Q: The target is a reverse transcriptase from Benincaseae: MSCVVQSSLVIEIVRRQSEDINLQKKLEKSKKGLEVEFELRTDRAIVKQGRLCVSNISKLKNAILEEAHSATYTMHPGSTKMYRTLKKTYWWSGMKREIAEYVDRCLICQ

The starting nanobody, numbered sequentially: QVQLVESGGGLVQPGRSLRLSCAASGYTVRRGVIAWYRQAPGKQRELVASILGRDTINYADSVKGRFTISRDNGKNTVYLQMNSLKPEDTAVYYCNVGLGNYWGQGTQVTVSS

Predicted complex (target, then binder):
Amino acid sequence: MSCVVQSSLVIEIVRRQSEDINLQKKLEKSKKGLEVEFELRTDRAIVKQGRLCVSNISKLKNAILEEAHSATYTMHPGSTKMYRTLKKTYWWSGMKREIAEYVDRCLICQ
Amino acid sequence: QVQLVESGGGLVQPGRSLRLSCAASGYTVRRGVIAWYRQAPGKQRELVASILGRDTINYADSVKGRFTISRDNGKNTVYLQMNSLKPEDTAVYYCNVGLGNYWGQGTQVTVSS
Repeated sequence: MSCVVQSSLVIEIVRRQSEDINLQKKLEKSKKGLEVEFELRTDRAIVKQGRLCVSNISKLKNAILEEAHSATYTMHPGSTKMYRTLKKTYWWSGMKREIAEYVDRCLICQ
Repeated sequence: QVQLVESGGGLVQPGRSLRLSCAASGYTVRRGVIAWYRQAPGKQRELVASILGRDTINYADSVKGRFTISRDNGKNTVYLQMNSLKPEDTAVYYCNVGLGNYWGQGTQVTVSS
């Protein structure tokens, strides 16, 4: 049985969550029953309804967008497909809009 | 499809240096999430170094100050410069890209005390 290896991106996302005061406040409200959307996973990741919360104070969103859209030569999904794919795993405020803006700036897609 | 070709491993004495290379095809290292992992016998594979996006670089505490991850976008190649090697650095080193989806075959680094 092979060992489970956590991705370098997930490791960094979780580390940066501890630095995000707004996300920590949302988690604390959820622990007190004031909001029920945010949870702490067993691997200590903060999730919103099962989606890994990506801190707004880091540049990790750009890494996710670049990987999902353009890292392989044959991929360049449009914004709708990109959002559908990414929302299964990740959450951040303004995600749909930011994905659309990223695709609009892609020179290859023009 | 995505292919990763690792090289640069070998047997070296403690205190010496090695540079590992990972040449990628079908994957653009400039635009991706790239990392080096290592696995010593009987241990779990662990993250050594990563570049996330343009300039977010991370290192395992055990290698900070000794190892440097970099890339050459023109050659589409990822590097790991390993200085001041110690016996505990002995492991198979793996290049990893694509949010963990693509692995190289690994290159052995042995540091003999």

A: All structures and binding effects here are computed predictions, not laboratory measurements.

Q: The first trial is G32E+G98A. Binder G32 in CDR1 grazes target E67 and A71, and G98 in CDR3 grazes E67. Which direction does predicted binding move?

A: Sharply downward, with no reliable pose. These glycines may leave little room for side chains, and E32 would bring negative charge near target E67.

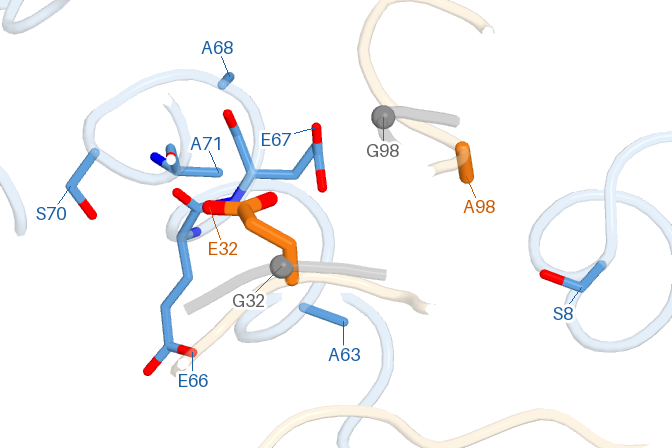
G32E+G98A overlaid on the earlier pose near target E67 and A71, with old side chains gray, new ones orange and target residues blue. In every panel, a dashed line is a polar contact in that particular model; the text goes by what most predictions agree on, which may be fewer bonds.

Q: Next is T28S+G53D. Binder T28 packs against target A71 and hydrogen-bonds to its backbone; G53 in CDR2 brushes A63. Does this cost predicted binding?

A: Yes, binding is lost. S28 keeps the backbone-to-backbone bond and meets target Y73, but loses threonine's other contacts with A71, which may explain the drop. D53 rests against target K59.

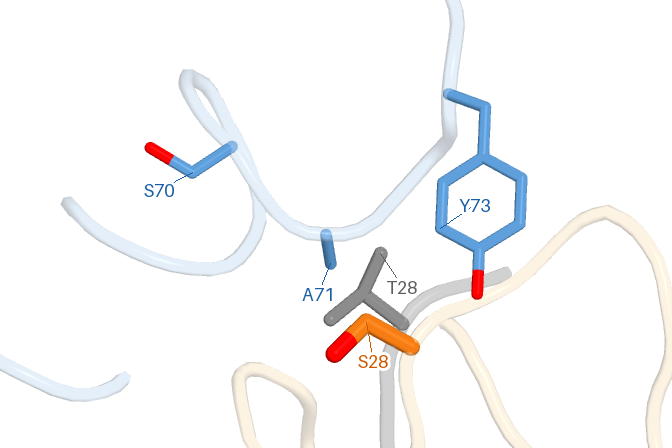
T28S beside target S70, A71 and Y73.

Q: In G32Y+V33R, binder G32 again borders target E67 and A71, while V33's backbone hydrogen-bonds to E67. Is this variant predicted to bind worse than the running best?

A: Yes, far worse, and no dependable pose emerges. Two bulky side chains probably crowd this close approach.

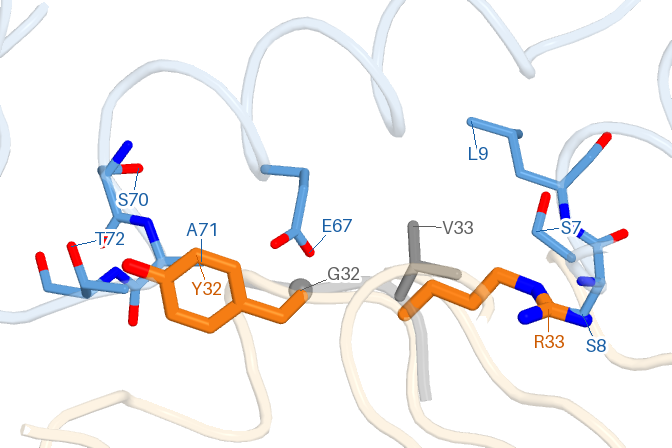
G32Y+V33R overlaid on the earlier pose near target L9, E67 and A71.

Q: Binder G26 in CDR1 skims target T72 and Y73, and N58 in CDR2 hydrogen-bonds to E12 and R15. Is G26M+N58R neutral for predicted binding?

A: Yes, neutral, so it is not kept. M26 gains packing and a backbone bond with target Y73. R58 forms a salt bridge with target E12 but sits near positive R15 and R16, so attraction and repulsion may cancel.

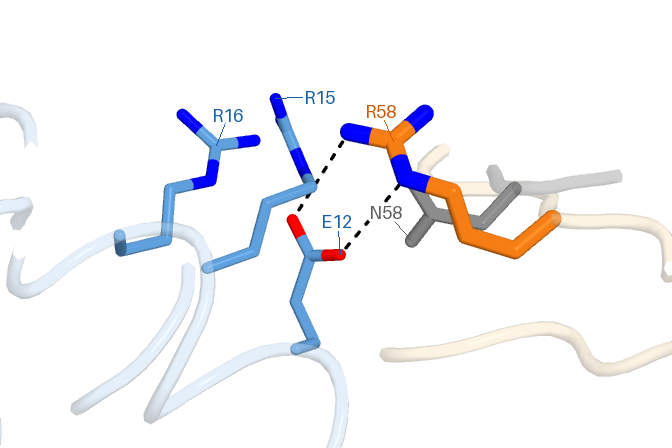
N58R beside target E12, R15 and R16.

Q: Y27N+R31Y alters CDR1, where Y27 hydrogen-bonds to target E67 and packs on E67 and A71, and R31 lightly touches E66, E67 and S70. How would engagement change?

A: Predicted engagement weakens greatly, leaving no credible pose. Asparagine probably cannot match tyrosine's reach and packing, though R31Y may contribute.

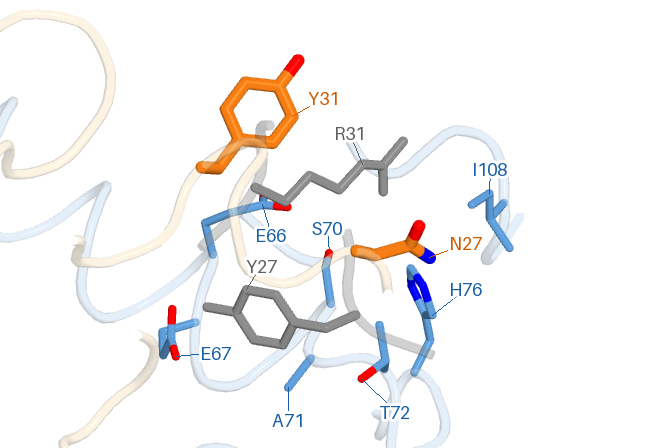
Y27N+R31Y near target E66, E67 and A71.

Q: Y27V+S50E replaces that same tyrosine along with binder S50 in CDR2, which grazes target S8. Which way does predicted binding go?

A: Steeply downward, without a trustworthy pose. Valine lacks both ring and hydroxyl, and glutamate may be too large beside target S8. Either could be responsible.

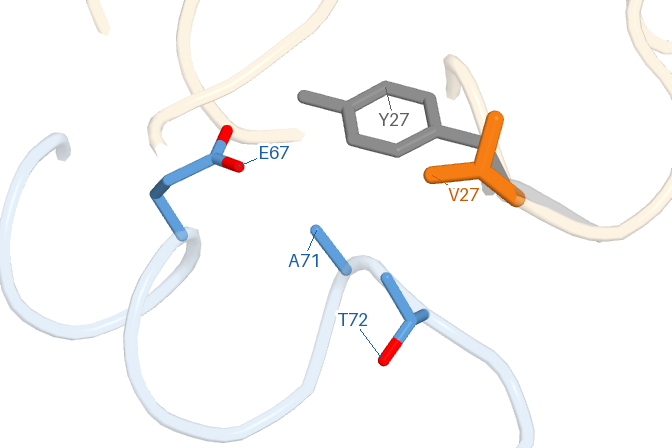
Y27V overlaid on the earlier pose near target E67, A71 and T72.

Q: Binder R31 has only light contacts, and N58 bonds to target E12 and R15. Does R31F+N58D cost anything?

A: No, predicted binding holds, and the starting design remains the running best. F31 packs against target E66, S70 and A71. D58 pairs with target R15 but lies near E12, mirroring the apparent trade-off with arginine.

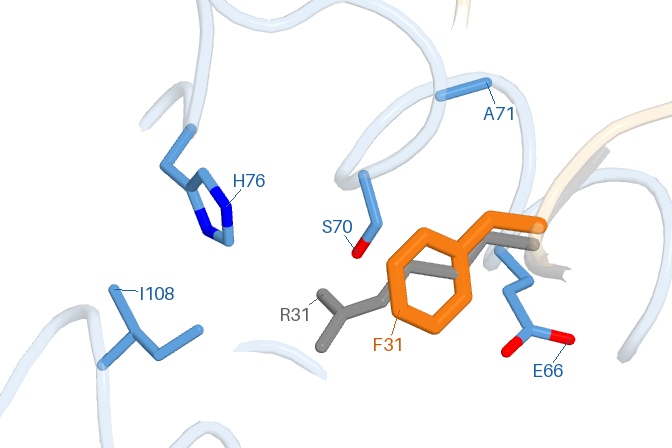
R31F beside target E66, S70 and A71.

Q: Neither R30 in CDR1 nor G100 in CDR3 steadily contacts the target. Is R30M+G100E predicted to bind worse than the running best?

A: No, it's better, and both changes carry forward. Neither new residue makes steady contact, so the effect may come through loop shape. Binder R31 now packs on target A71, L99 gains a backbone bond to E67, and V33 swaps its bond to E67 for packing.

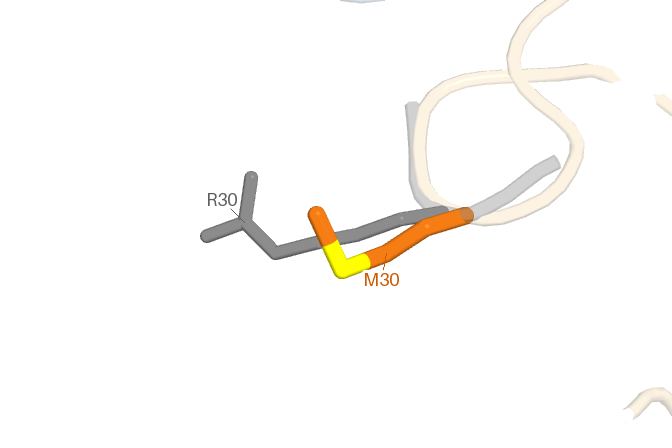
R30M, with no target residue close enough to draw.

Q: On that design, T28R+G98E replaces the threonine holding target A71 and the glycine grazing E67. Is it neutral?

A: No, it's predicted to be detrimental. R28 adds bonds to the backbone of target S70 and T72, while E98 bonds to S7 and packs on L9 and E67. Placing an acid against target E67 may outweigh those gains.

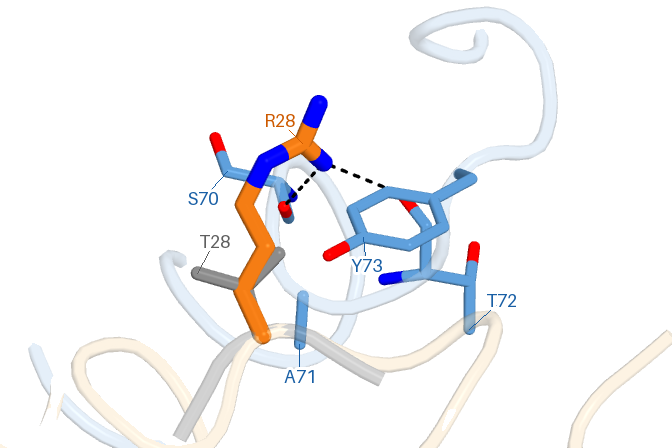
T28R beside target S70, A71, T72 and Y73.

Q: In CDR2, S50 brushes target S8, and L52 packs on S8, L9 and E12. How would S50D+L52F change engagement?

A: It weakens predicted engagement severely, with no convincing pose. Phenylalanine may not fit leucine's space, or an acid at binder position 50 may again be the problem.

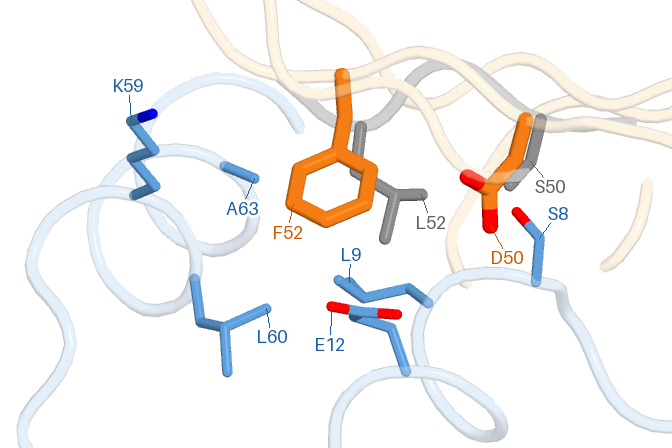
S50D+L52F near target S8, L9 and E12.

Q: N58D+N101H changes the asparagine bonded to target E12 and R15, plus CDR3's N101, which skims S7. Where does predicted binding move?

A: Far downward, and no pose is reliable. N58D appeared in a neutral pair earlier, so suspicion falls on histidine, although the background has since changed.

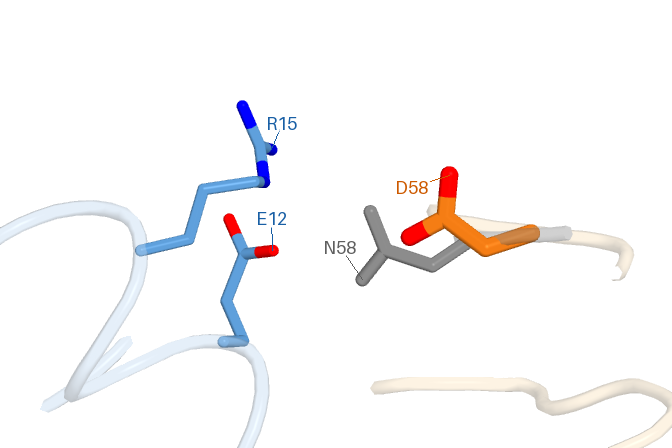
N58D beside target E12 and R15.

Q: Binder G53 grazes target A63, while L99 in CDR3 packs on E67 and A68 and bonds to E67 through its backbone. Does G53P+L99F cost predicted binding?

A: Yes, some is lost. F99 reaches target T85 and L86, and P53 packs on A63 and E66. But binder L52 leaves target S8, L9 and E12 for A63, suggesting that rigid proline reshapes CDR2.

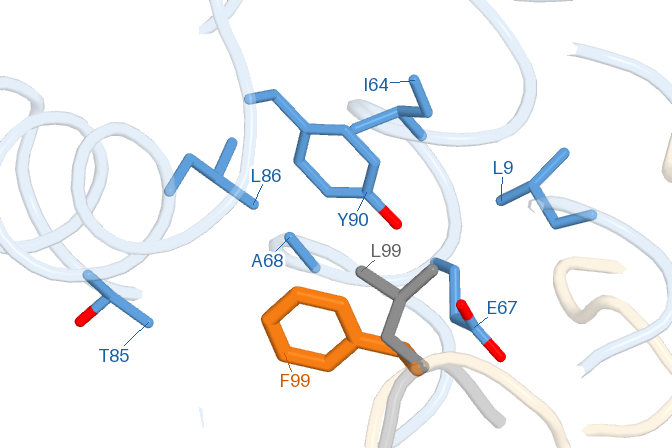
L99F near target E67, T85 and L86.

Q: L52I+G53E replaces the leucine lying on target S8, L9 and E12 and the glycine near A63. Is it worse than the running best?

A: Yes, predicted binding is much worse, with no dependable pose. Isoleucine's earlier branch point may spoil the packing, or this turn may need glycine's flexibility.

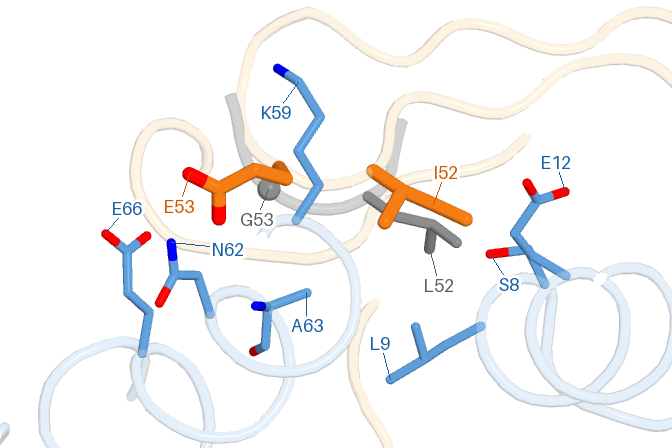
L52I+G53E near target L9, E12 and A63.

Q: Binder G32 borders target E67 and A71, and N58 bonds to E12 and R15. Is G32W+N58K neutral?

A: No, it's strongly detrimental in the prediction, with no credible pose. A positive residue at 58 seemed tolerable before, whereas every variant replacing G32 loses its pose, pointing to tryptophan's bulk.

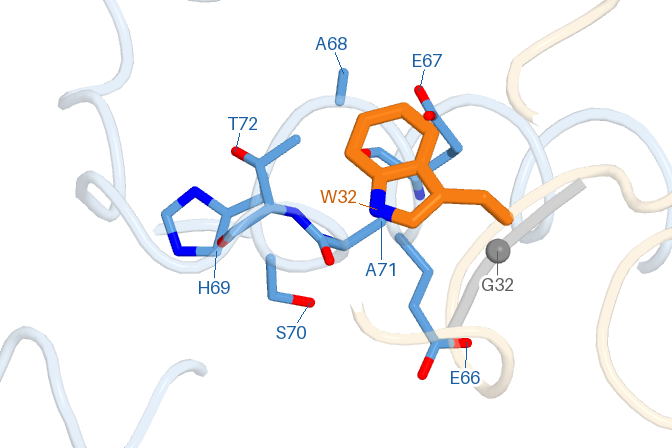
G32W overlaid on the earlier pose near target E67 and A71.

Q: Binder I34 in CDR1 has no steady target contact; L99 packs on target E67 and A68, with a backbone bond to E67. How would I34V+L99H change engagement?

A: It strengthens predicted engagement, becoming the running best. H99 keeps the backbone bond and adds a side-chain hydrogen bond to target E67, while V34 brushes S8. Binder N101 now bonds to target V5's backbone and packs on S7. Histidine plausibly suits the acidic neighbor, but neither change is tested alone.

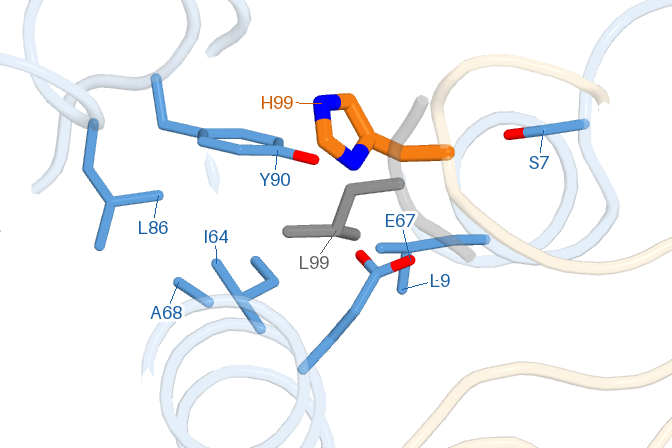
L99H near target L9, E67 and A68.

Q: Binder R31 now packs on target E66, S70 and A71 and forms a salt bridge with E66; N101 holds V5 and S7. Which direction does R31F+N101R move predicted binding?

A: Sharply downward. F31 keeps the packing but loses the salt bridge, R101 makes no steady contact, and H99 loses its backbone bond to target E67. Since R31F appeared in a neutral pair before, N101R is the likelier cause, though the lost bridge may matter.

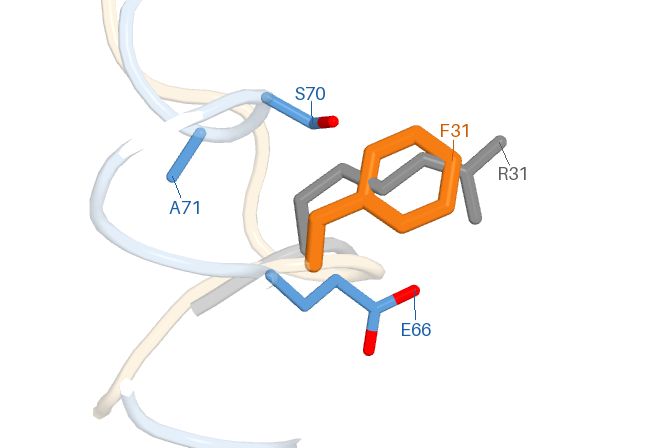
R31F beside target E66, S70 and A71.

Q: Binder G26 skims target A71 and Y73; Y27 bonds to E67 and packs on E67, A71 and T72. Does G26M+Y27V cost predicted binding?

A: Yes, heavily, leaving no trustworthy pose. G26M seemed tolerable earlier, while every variant lacking Y27 loses its pose, implicating the missing tyrosine.

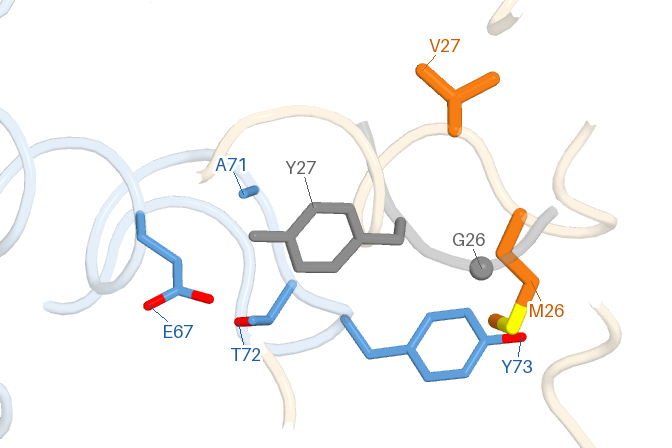
G26M+Y27V overlaid on the earlier pose near target E67, A71 and Y73.

Q: Binder D55 in CDR2 forms a salt bridge with target K59, and G98 grazes S7 and E67. Is D55E+G98K worse than the running best?

A: Yes, far worse in the prediction, with no reliable pose. Glutamate retains the charge, so crowding at 98 seems likelier, as all variants with side chains there fare worse.

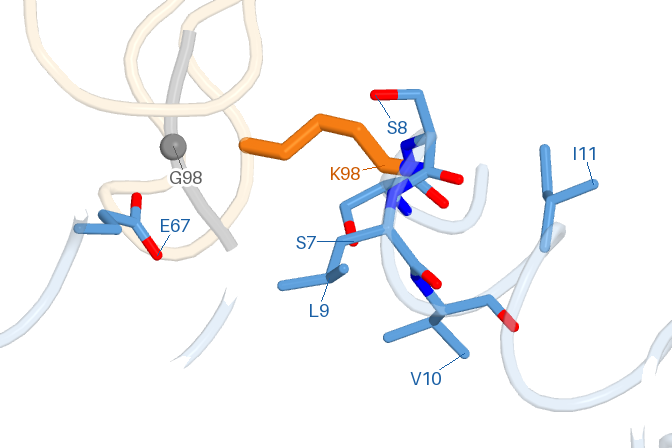
G98K overlaid on the earlier pose near target S7, L9 and E67.

Q: Which design is best overall?

A: The one carrying R30M+I34V+L99H+G100E. It is predicted to bind far better than the start, with moderate confidence in its interface.

Its sequence: QVQLVESGGGLVQPGRSLRLSCAASGYTVMRGVVAWYRQAPGKQRELVASILGRDTINYADSVKGRFTISRDNGKNTVYLQMNSLKPEDTAVYYCNVGHENYWGQGTQVTVSS

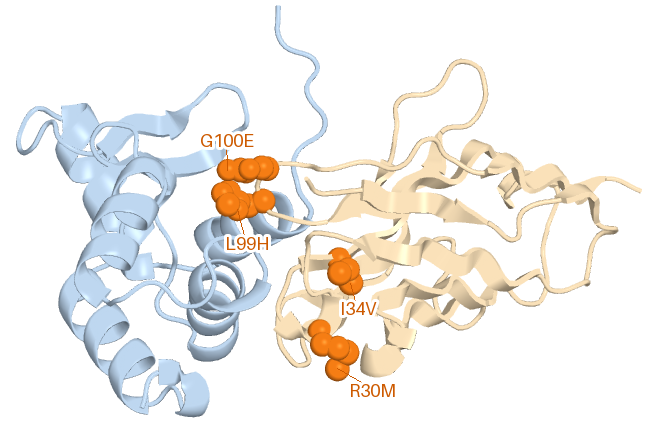
The final complex, target pale blue and binder pale orange, with changed side chains as orange spheres.

Q: What does this target want from a binder?

A: The predictions favor hydrogen-bonding rings at target E67, supplied by binder Y27 and H99, with T28 holding A71. Complementary charges pair binder R31 with target E66 and D55 with K59.

Along target V5 to E12, they favor hydrophobic packing from binder V33, L47, L52 and W103, plus hydrogen bonds from Y37 and N101 to the target backbone. Keeping M30 and E100 is also favored, although neither makes steady contact.

They disfavor replacing binder Y27, adding side chains at G32, G53 or G98, and placing acids at 50. Charge at 58 offers no evident gain between oppositely charged target residues. Because every trial pairs changes, these individual preferences remain inferences.